Engineer: The target is the Type I restriction enzyme HsdR N-terminal domain-containing protein from Saprospiraceae bacterium.

Target sequence: MNLEKYFTFLKRNEGKIFDPIRKKWFIETKEEIVRQLMLHYLIYELKYGSGRIAVEKRIKLGNTIKRFDIVIYDLHIQPMILIECKSYTLDIKESAIYQIARYNITLKAPYLCITNGLIQNCAYINFTDMKIEKIDSLPYCISG

Starting minibinder: MLTLEEYKKKVLDRIAELRALKSKMTEEEVKAEVARLFKFVREVRELFKTNSKAIQDMIRAIYDFYLE

Analyst: All structures and binding outcomes here are computed predictions, with no experiment behind them.

Engineer: How does the binder with p.Arg45Lys and p.Tyr63Phe compare with the starting design in affinity?

Analyst: Its predicted affinity is about the same, so the starting design remains the current lead. In the binder's second helix, Lys45 stays positive and keeps arginine's hydrogen bond to target Asn2 and salt bridge with target Glu4. In the third helix, Phe63 lies against target Glu4, Phe7, Leu37, Tyr88 and Leu118 as tyrosine does, but lacks the hydrogen bond to the backbone of target Gly117.

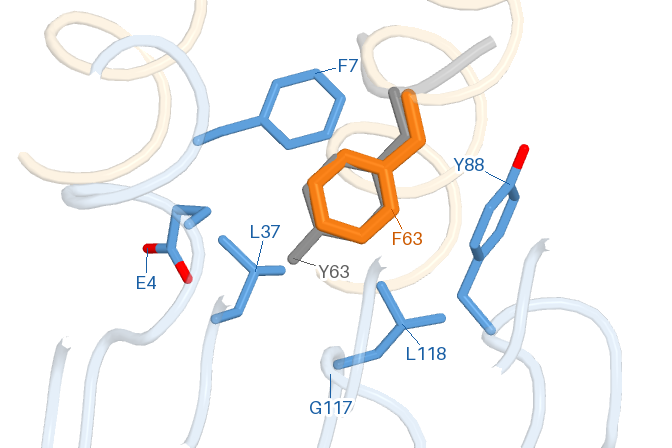
Binder p.Tyr63Phe, with the old side chain gray, the new one orange, and target Glu4, Phe7, Leu37, Tyr88, Gly117 and Leu118 blue. Each close-up shows one of several predicted models, with close polar atoms joined by dashes; a bond that most other predictions lack is treated as absent in the text.

Engineer: Is the p.Arg60Asn design worse at binding than the current lead?

Analyst: Yes, it is predicted to be worse. Binder Arg60, in the third helix, hydrogen-bonds to the backbone of target Tyr88 and rests against that residue and target Leu118. Asparagine meets target Thr89 instead, and the binder shifts. Binder Glu27 gains a salt bridge with target Arg12, but binder Arg45 loses target Asn2 and Glu4, so the cost may come from the wider rearrangement.

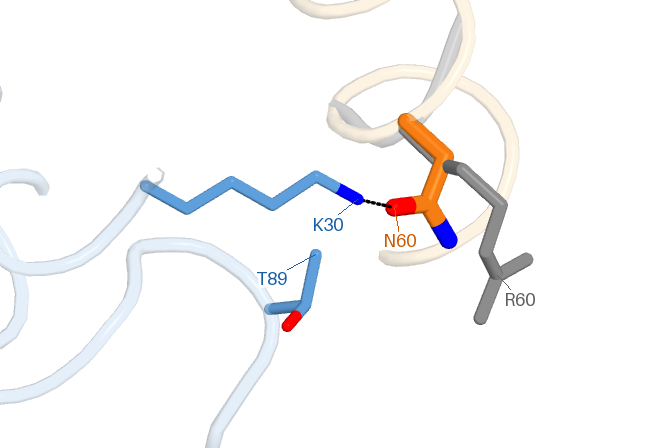
Binder p.Arg60Asn with target Lys30 and Thr89, the old binder laid onto the new pose.

Engineer: How would p.Asn51Phe with p.Arg60Phe change the interaction?

Analyst: They would weaken it greatly, by the prediction. Binder Asn51, in a loop, gives up its hydrogen bond to the backbone of target Leu118, and position 60 loses its bond to target Tyr88. Phe51 touches target Leu118 and Ile119, and Phe60 target Tyr88 and Thr89, but neither ring can replace those bonds. Binder Arg45 also loses its polar partners. This design cannot apportion the damage.

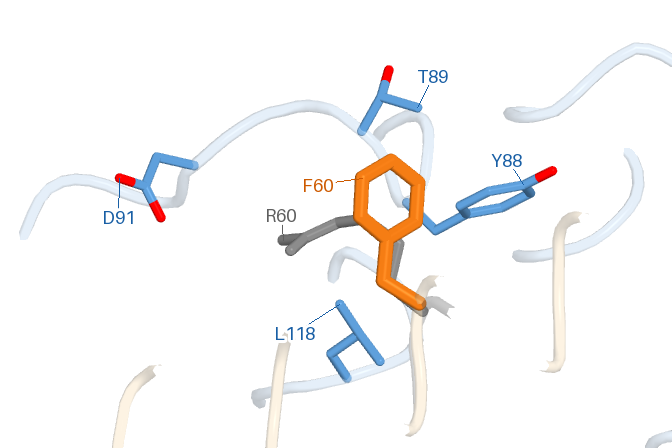
Binder p.Arg60Phe with target Tyr88, Thr89, Asp91 and Leu118.

Engineer: Should I prioritize p.Tyr63Phe alone when choosing which binders to make?

Analyst: There is no particular reason to, as predicted binding is about unchanged. The ring keeps tyrosine's packing, including that with target Phe7, Leu37 and Tyr88, and only the bond to target Gly117 goes. The hydroxyl therefore seems dispensable in this setting. The current lead keeps Tyr63.

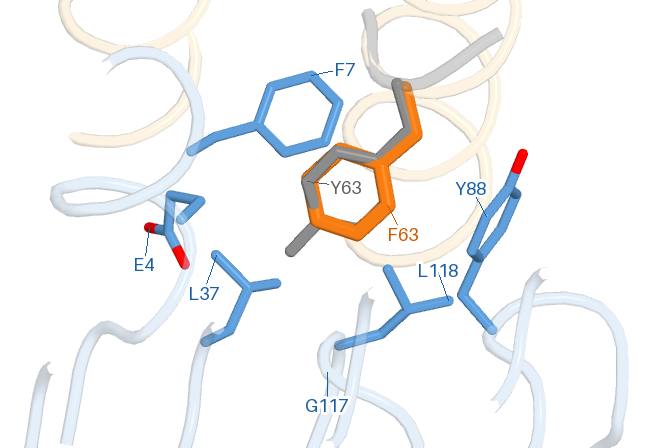
Binder p.Tyr63Phe among target Glu4, Phe7, Leu37, Tyr88, Gly117 and Leu118.

Engineer: Does p.Arg60Phe by itself make this a better binder?

Analyst: No, a worse one in the prediction. Phenylalanine still contacts target Tyr88 and Leu118 and adds Thr89, but cannot hydrogen-bond to the Tyr88 backbone. A bulky nonpolar ring may be a poor neighbor for that polar backbone group.

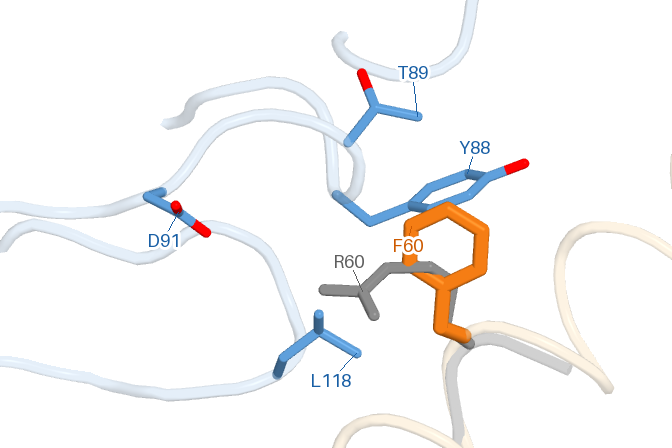
Binder p.Arg60Phe beside target Tyr88, Thr89, Asp91 and Leu118.

Engineer: Would you expect p.Phe38Lys to help the binder engage the target?

Analyst: No, it is expected to hinder engagement. Binder Phe38, in the second helix, sits against target Glu4 and Phe7, whereas lysine only grazes target Glu4, Lys5 and Thr8. Binder Arg45 also loses its bond to target Asn2. A new salt bridge from binder Arg60 to target Asp91 apparently cannot make up for the missing aromatic packing.

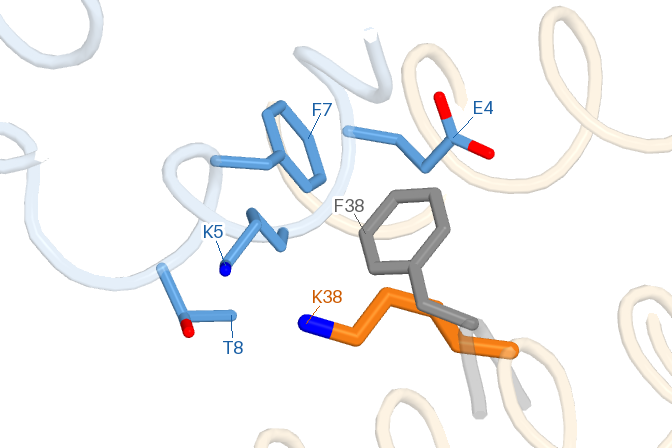
Binder p.Phe38Lys with target Glu4, Lys5, Phe7 and Thr8.

Engineer: How does p.Tyr63His compare with the current lead in affinity?

Analyst: Its predicted affinity falls short. Histidine keeps target Phe7 and Tyr88 but loses Glu4, Leu37, Leu118 and the bond to Gly117. The smaller, more polar ring probably fills this largely hydrophobic site less well, and no new contact compensates.

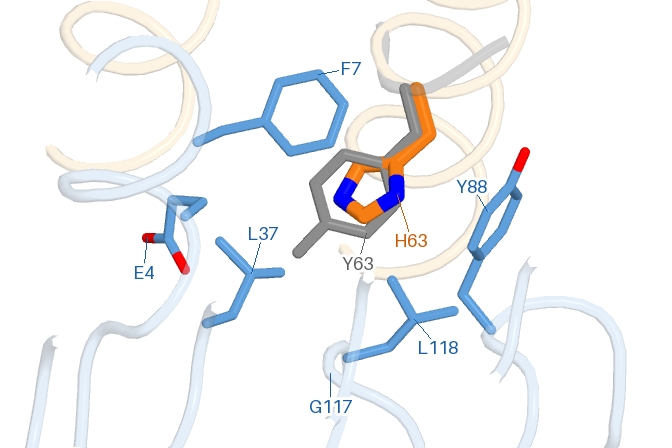
Binder p.Tyr63His with target Glu4, Phe7, Leu37, Tyr88, Gly117 and Leu118.

Engineer: Is p.Arg60Gly worse at binding than the current lead?

Analyst: No, they are predicted to be comparable, and Arg60 stays. Glycine loses the hydrogen bond and only brushes target Tyr88 and Leu118, while binder Lys53 gains a salt bridge with target Asp91 that may offset the loss. Arginine thus seems replaceable, and an ill-suited side chain here may cost more than having none.

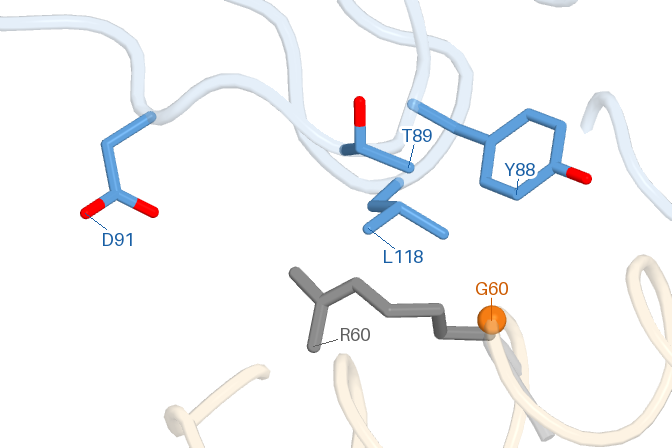
Binder p.Arg60Gly with target Tyr88, Thr89, Asp91 and Leu118.

Engineer: How would p.Tyr63Ile with p.Leu67Arg change the interaction?

Analyst: It likely wouldn't change the predicted strength, so neither is kept. Binder Ile63 reaches only target Phe7 and Tyr88. Near the end of the third helix, Arg67 retains leucine's contacts with target Phe7, Ile33 and Tyr88, and adds hydrogen bonds to Tyr88 and the Glu28 backbone, plus a salt bridge with Glu28. It also brings positive charge close to target Arg12. Gains at 67 may balance losses at 63, though neither substitution is isolated.

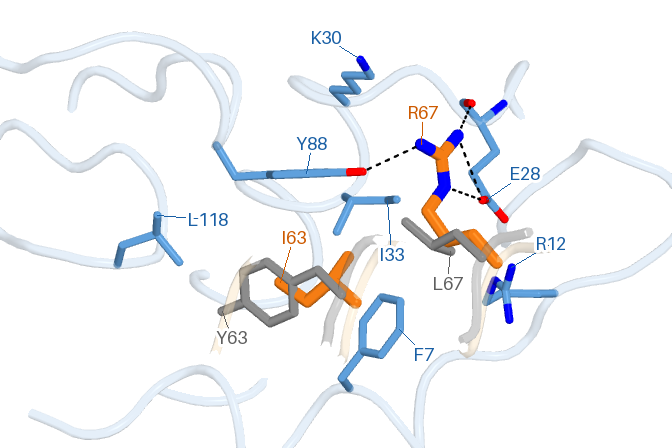
Binder p.Leu67Arg and p.Tyr63Ile with target Phe7, Arg12, Glu28, Lys30, Ile33, Tyr88 and Leu118.

Engineer: Should I prioritize p.Asp57Lys?

Analyst: Nothing argues for it, since computed binding is much the same. Neither aspartate nor lysine at this third-helix position makes lasting contact with the target, which may be why reversing the charge is tolerated. Binder Arg60 picks up target Thr89, but the current lead stands.

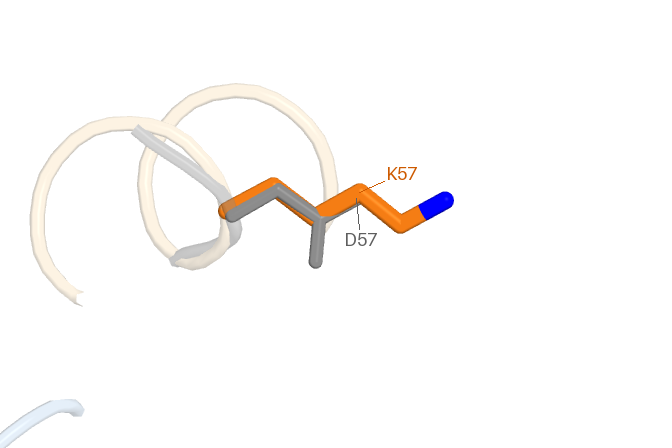
Binder p.Asp57Lys, with no target residue close enough to be drawn.

Engineer: Do p.Glu46Asp and p.Tyr66Gln make this a better binder?

Analyst: Yes, they are predicted to, and this design becomes the current lead. Binder Tyr66, in the third helix, leans on target Phe7 and Arg12. Gln66 keeps Phe7 and hydrogen-bonds to Arg12 through its own backbone. Binder Leu67 gains target Glu28 and loses Phe7, while binder Val34 loses target Thr8. Position 46, in the second helix, has no stable target contact either way, so 66 is the likelier cause, but the pair shares the credit.

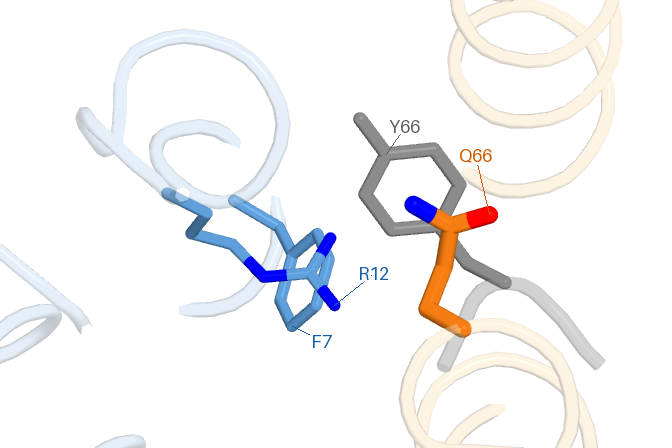
Binder p.Tyr66Gln with target Phe7 and Arg12.

Engineer: Would you expect p.Tyr63Leu to help engagement?

Analyst: No, it is expected to hinder it severely. Leucine touches target Phe7 and Tyr88 but leaves Glu4, Leu37, Gly117 and Leu118 unengaged. Binder Gln66 also loses its bond to target Arg12. The site is probably underfilled, and a new salt bridge between binder Asp64 and target Lys30 does not rescue it. Isoleucine makes the same reduced contacts, but has Arg67 as possible compensation.

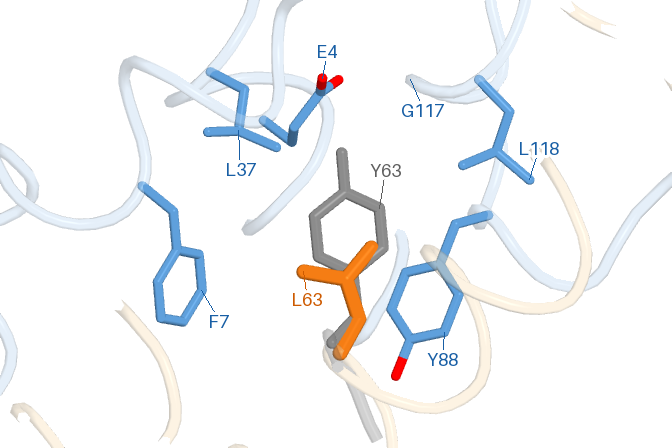
Binder p.Tyr63Leu with target Glu4, Phe7, Leu37, Tyr88, Gly117 and Leu118.

Engineer: How does p.Arg36Lys with p.Tyr63Met compare with the current lead in affinity?

Analyst: It falls short in modelled affinity. Binder Met63 reaches target Glu4, Phe7, Tyr88 and Leu118, but misses Leu37 and the Gly117 bond, and binder Gln66 again loses its bond to target Arg12. Position 36, in the second helix, makes no persistent target contact with either side chain, so the missing ring is the more plausible cause.

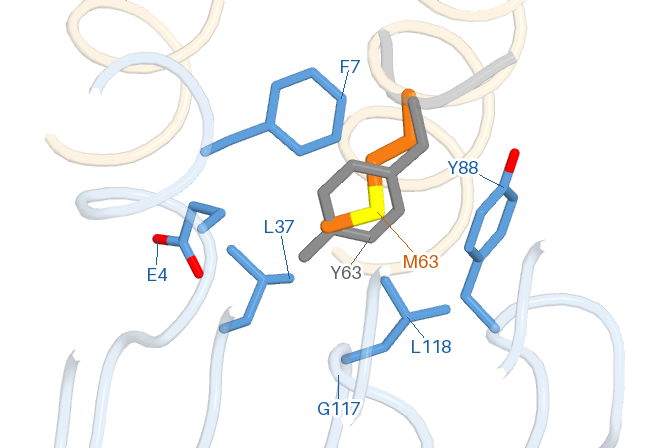
Binder p.Tyr63Met with target Glu4, Phe7, Leu37, Tyr88, Gly117 and Leu118.

Engineer: Is p.Gln66Gly worse at binding than the current lead?

Analyst: No, it is predicted to be better, and it becomes the current lead. Glycine gives up target Phe7 but keeps the backbone hydrogen bond to target Arg12, which needs no side chain. Binder Val34 now meets target Phe7 and Thr8, and binder Tyr63 settles against target Gly117, although binder Leu67 loses target Glu28. Less bulk at 66 may let the neighboring surfaces fit more closely.

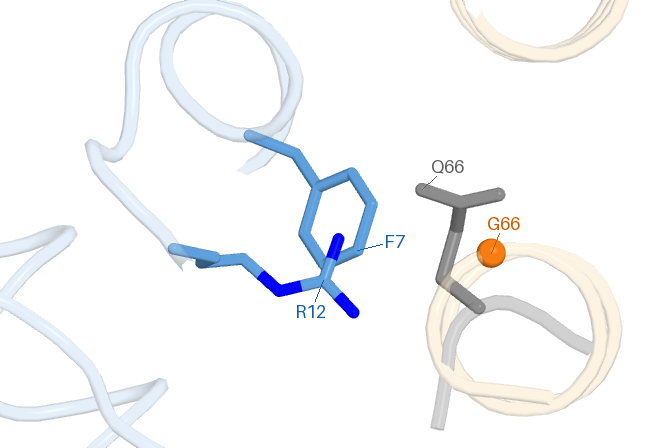
Binder p.Gln66Gly with target Phe7 and Arg12.

Engineer: How would p.Arg36Lys with p.Leu67Met change the interaction?

Analyst: They are predicted to strengthen it, and both join the current lead. Binder Met67 keeps leucine's contacts with target Phe7, Ile33 and Tyr88 and extends to Glu28 and Lys30, while binder Asp64 gains a salt bridge with that lysine. Methionine's longer, flexible chain may suit a hydrophobic patch with a charged rim. Binder Lys36 has no lasting target contact, though a contribution cannot be excluded.

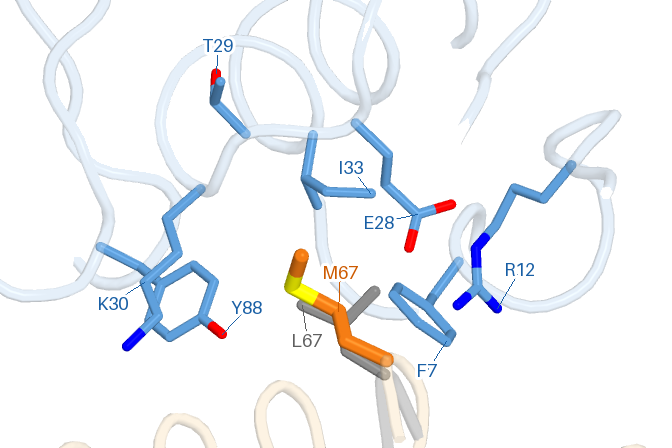
Binder p.Leu67Met with target Phe7, Arg12, Glu28, Thr29, Lys30, Ile33 and Tyr88.

Engineer: Should I prioritize p.Phe38Ala with p.Tyr63Glu?

Analyst: No, deprioritize it, because predicted binding falls sharply. The binder cannot be placed reliably on the target, so its new contacts are unknown. Both original rings touch target Glu4 and Phe7. Alanine presumably leaves a gap, and glutamate would put negative charge in a largely hydrophobic site beside target Glu4, but their effects cannot be separated.

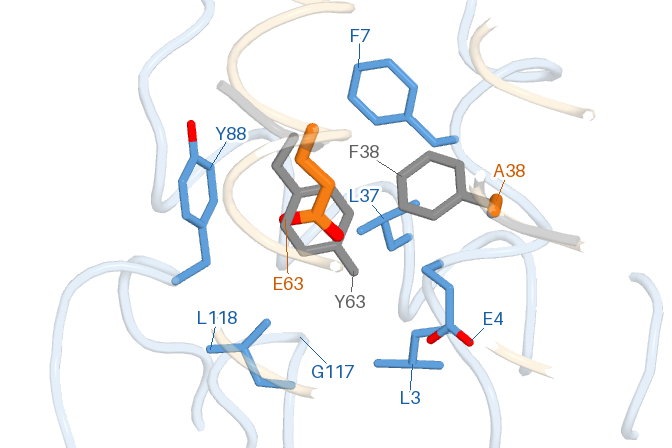
Binder p.Tyr63Glu and p.Phe38Ala laid onto the earlier design's pose, with target Leu3, Glu4, Phe7, Leu37, Tyr88, Gly117 and Leu118.

Engineer: Do p.Arg42Leu and p.Tyr63Phe make this a better binder?

Analyst: No, a worse one by prediction, so neither is kept. Binder Arg42, in the second helix, only skims target Asn2 and Lys5, while leucine rests against Asn2. Binder Phe63 loses both the hydrogen bond and the packing with target Gly117. Since p.Tyr63Phe is neutral in the starting design, leucine may suit its polar surroundings poorly, or the hydroxyl may matter more in the current lead. The contacts do not settle which.

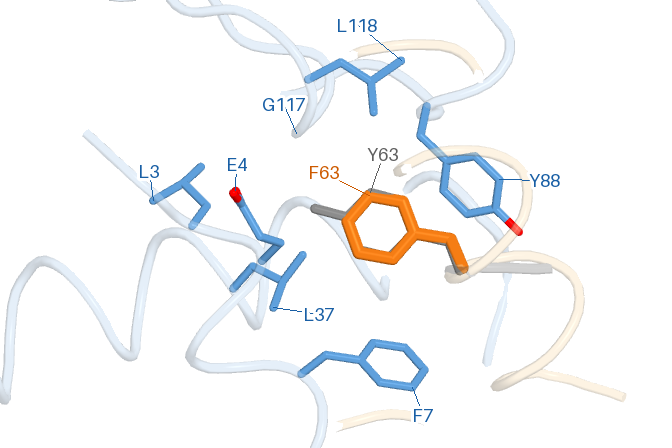
Binder p.Tyr63Phe with target Leu3, Glu4, Phe7, Leu37, Tyr88, Gly117 and Leu118.

Engineer: Which design is best overall?

Analyst: The one carrying p.Arg36Lys, p.Glu46Asp, p.Tyr66Gly and p.Leu67Met relative to the start. It is predicted to bind far better than the starting design, with a confidently modelled interface.

Final sequence: MLTLEEYKKKVLDRIAELRALKSKMTEEEVKAEVAKLFKFVREVRDLFKTNSKAIQDMIRAIYDFGME

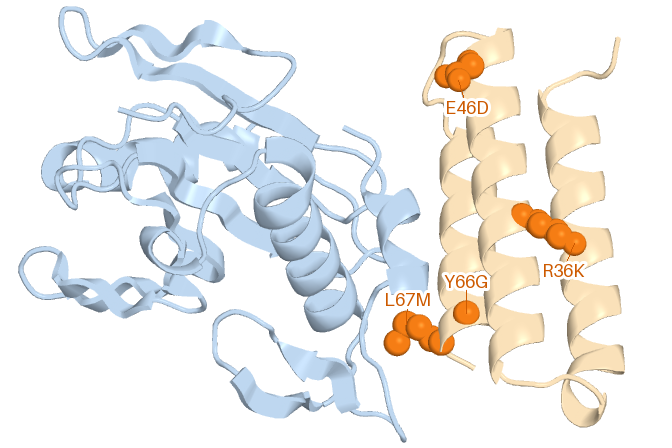
The whole final complex, with the target pale blue, the binder pale orange and the side chains that differ from the start as orange spheres.

Engineer: What does this target want from a binder?

Analyst: The predictions favor aromatic side chains at binder positions 38 and 63, with Phe38 against target Glu4 and Phe7, and Tyr63 also reaching Leu37, Tyr88, Gly117 and Leu118. Phenylalanine can serve at 63 in the starting design, but tyrosine is the safer choice. They also favor glycine at 66, its backbone bonded to target Arg12, and a flexible hydrophobic methionine at 67, though that gain comes paired with Lys36.

Around this core, binder Val34, Gln56 and Ile59 add packing. Polar links run from a positive side chain at binder 45 to target Asn2 and Glu4, from binder Asn51 and Arg60 to the backbones of target Leu118 and Tyr88 respectively, and from binder Asp64 to target Lys30 and Tyr88.

The predictions disfavor lysine at 38 and asparagine or phenylalanine at 60, although glycine is tolerated there. Above all, they disfavor smaller or charged replacements for the ring at 63 without adequate compensation elsewhere.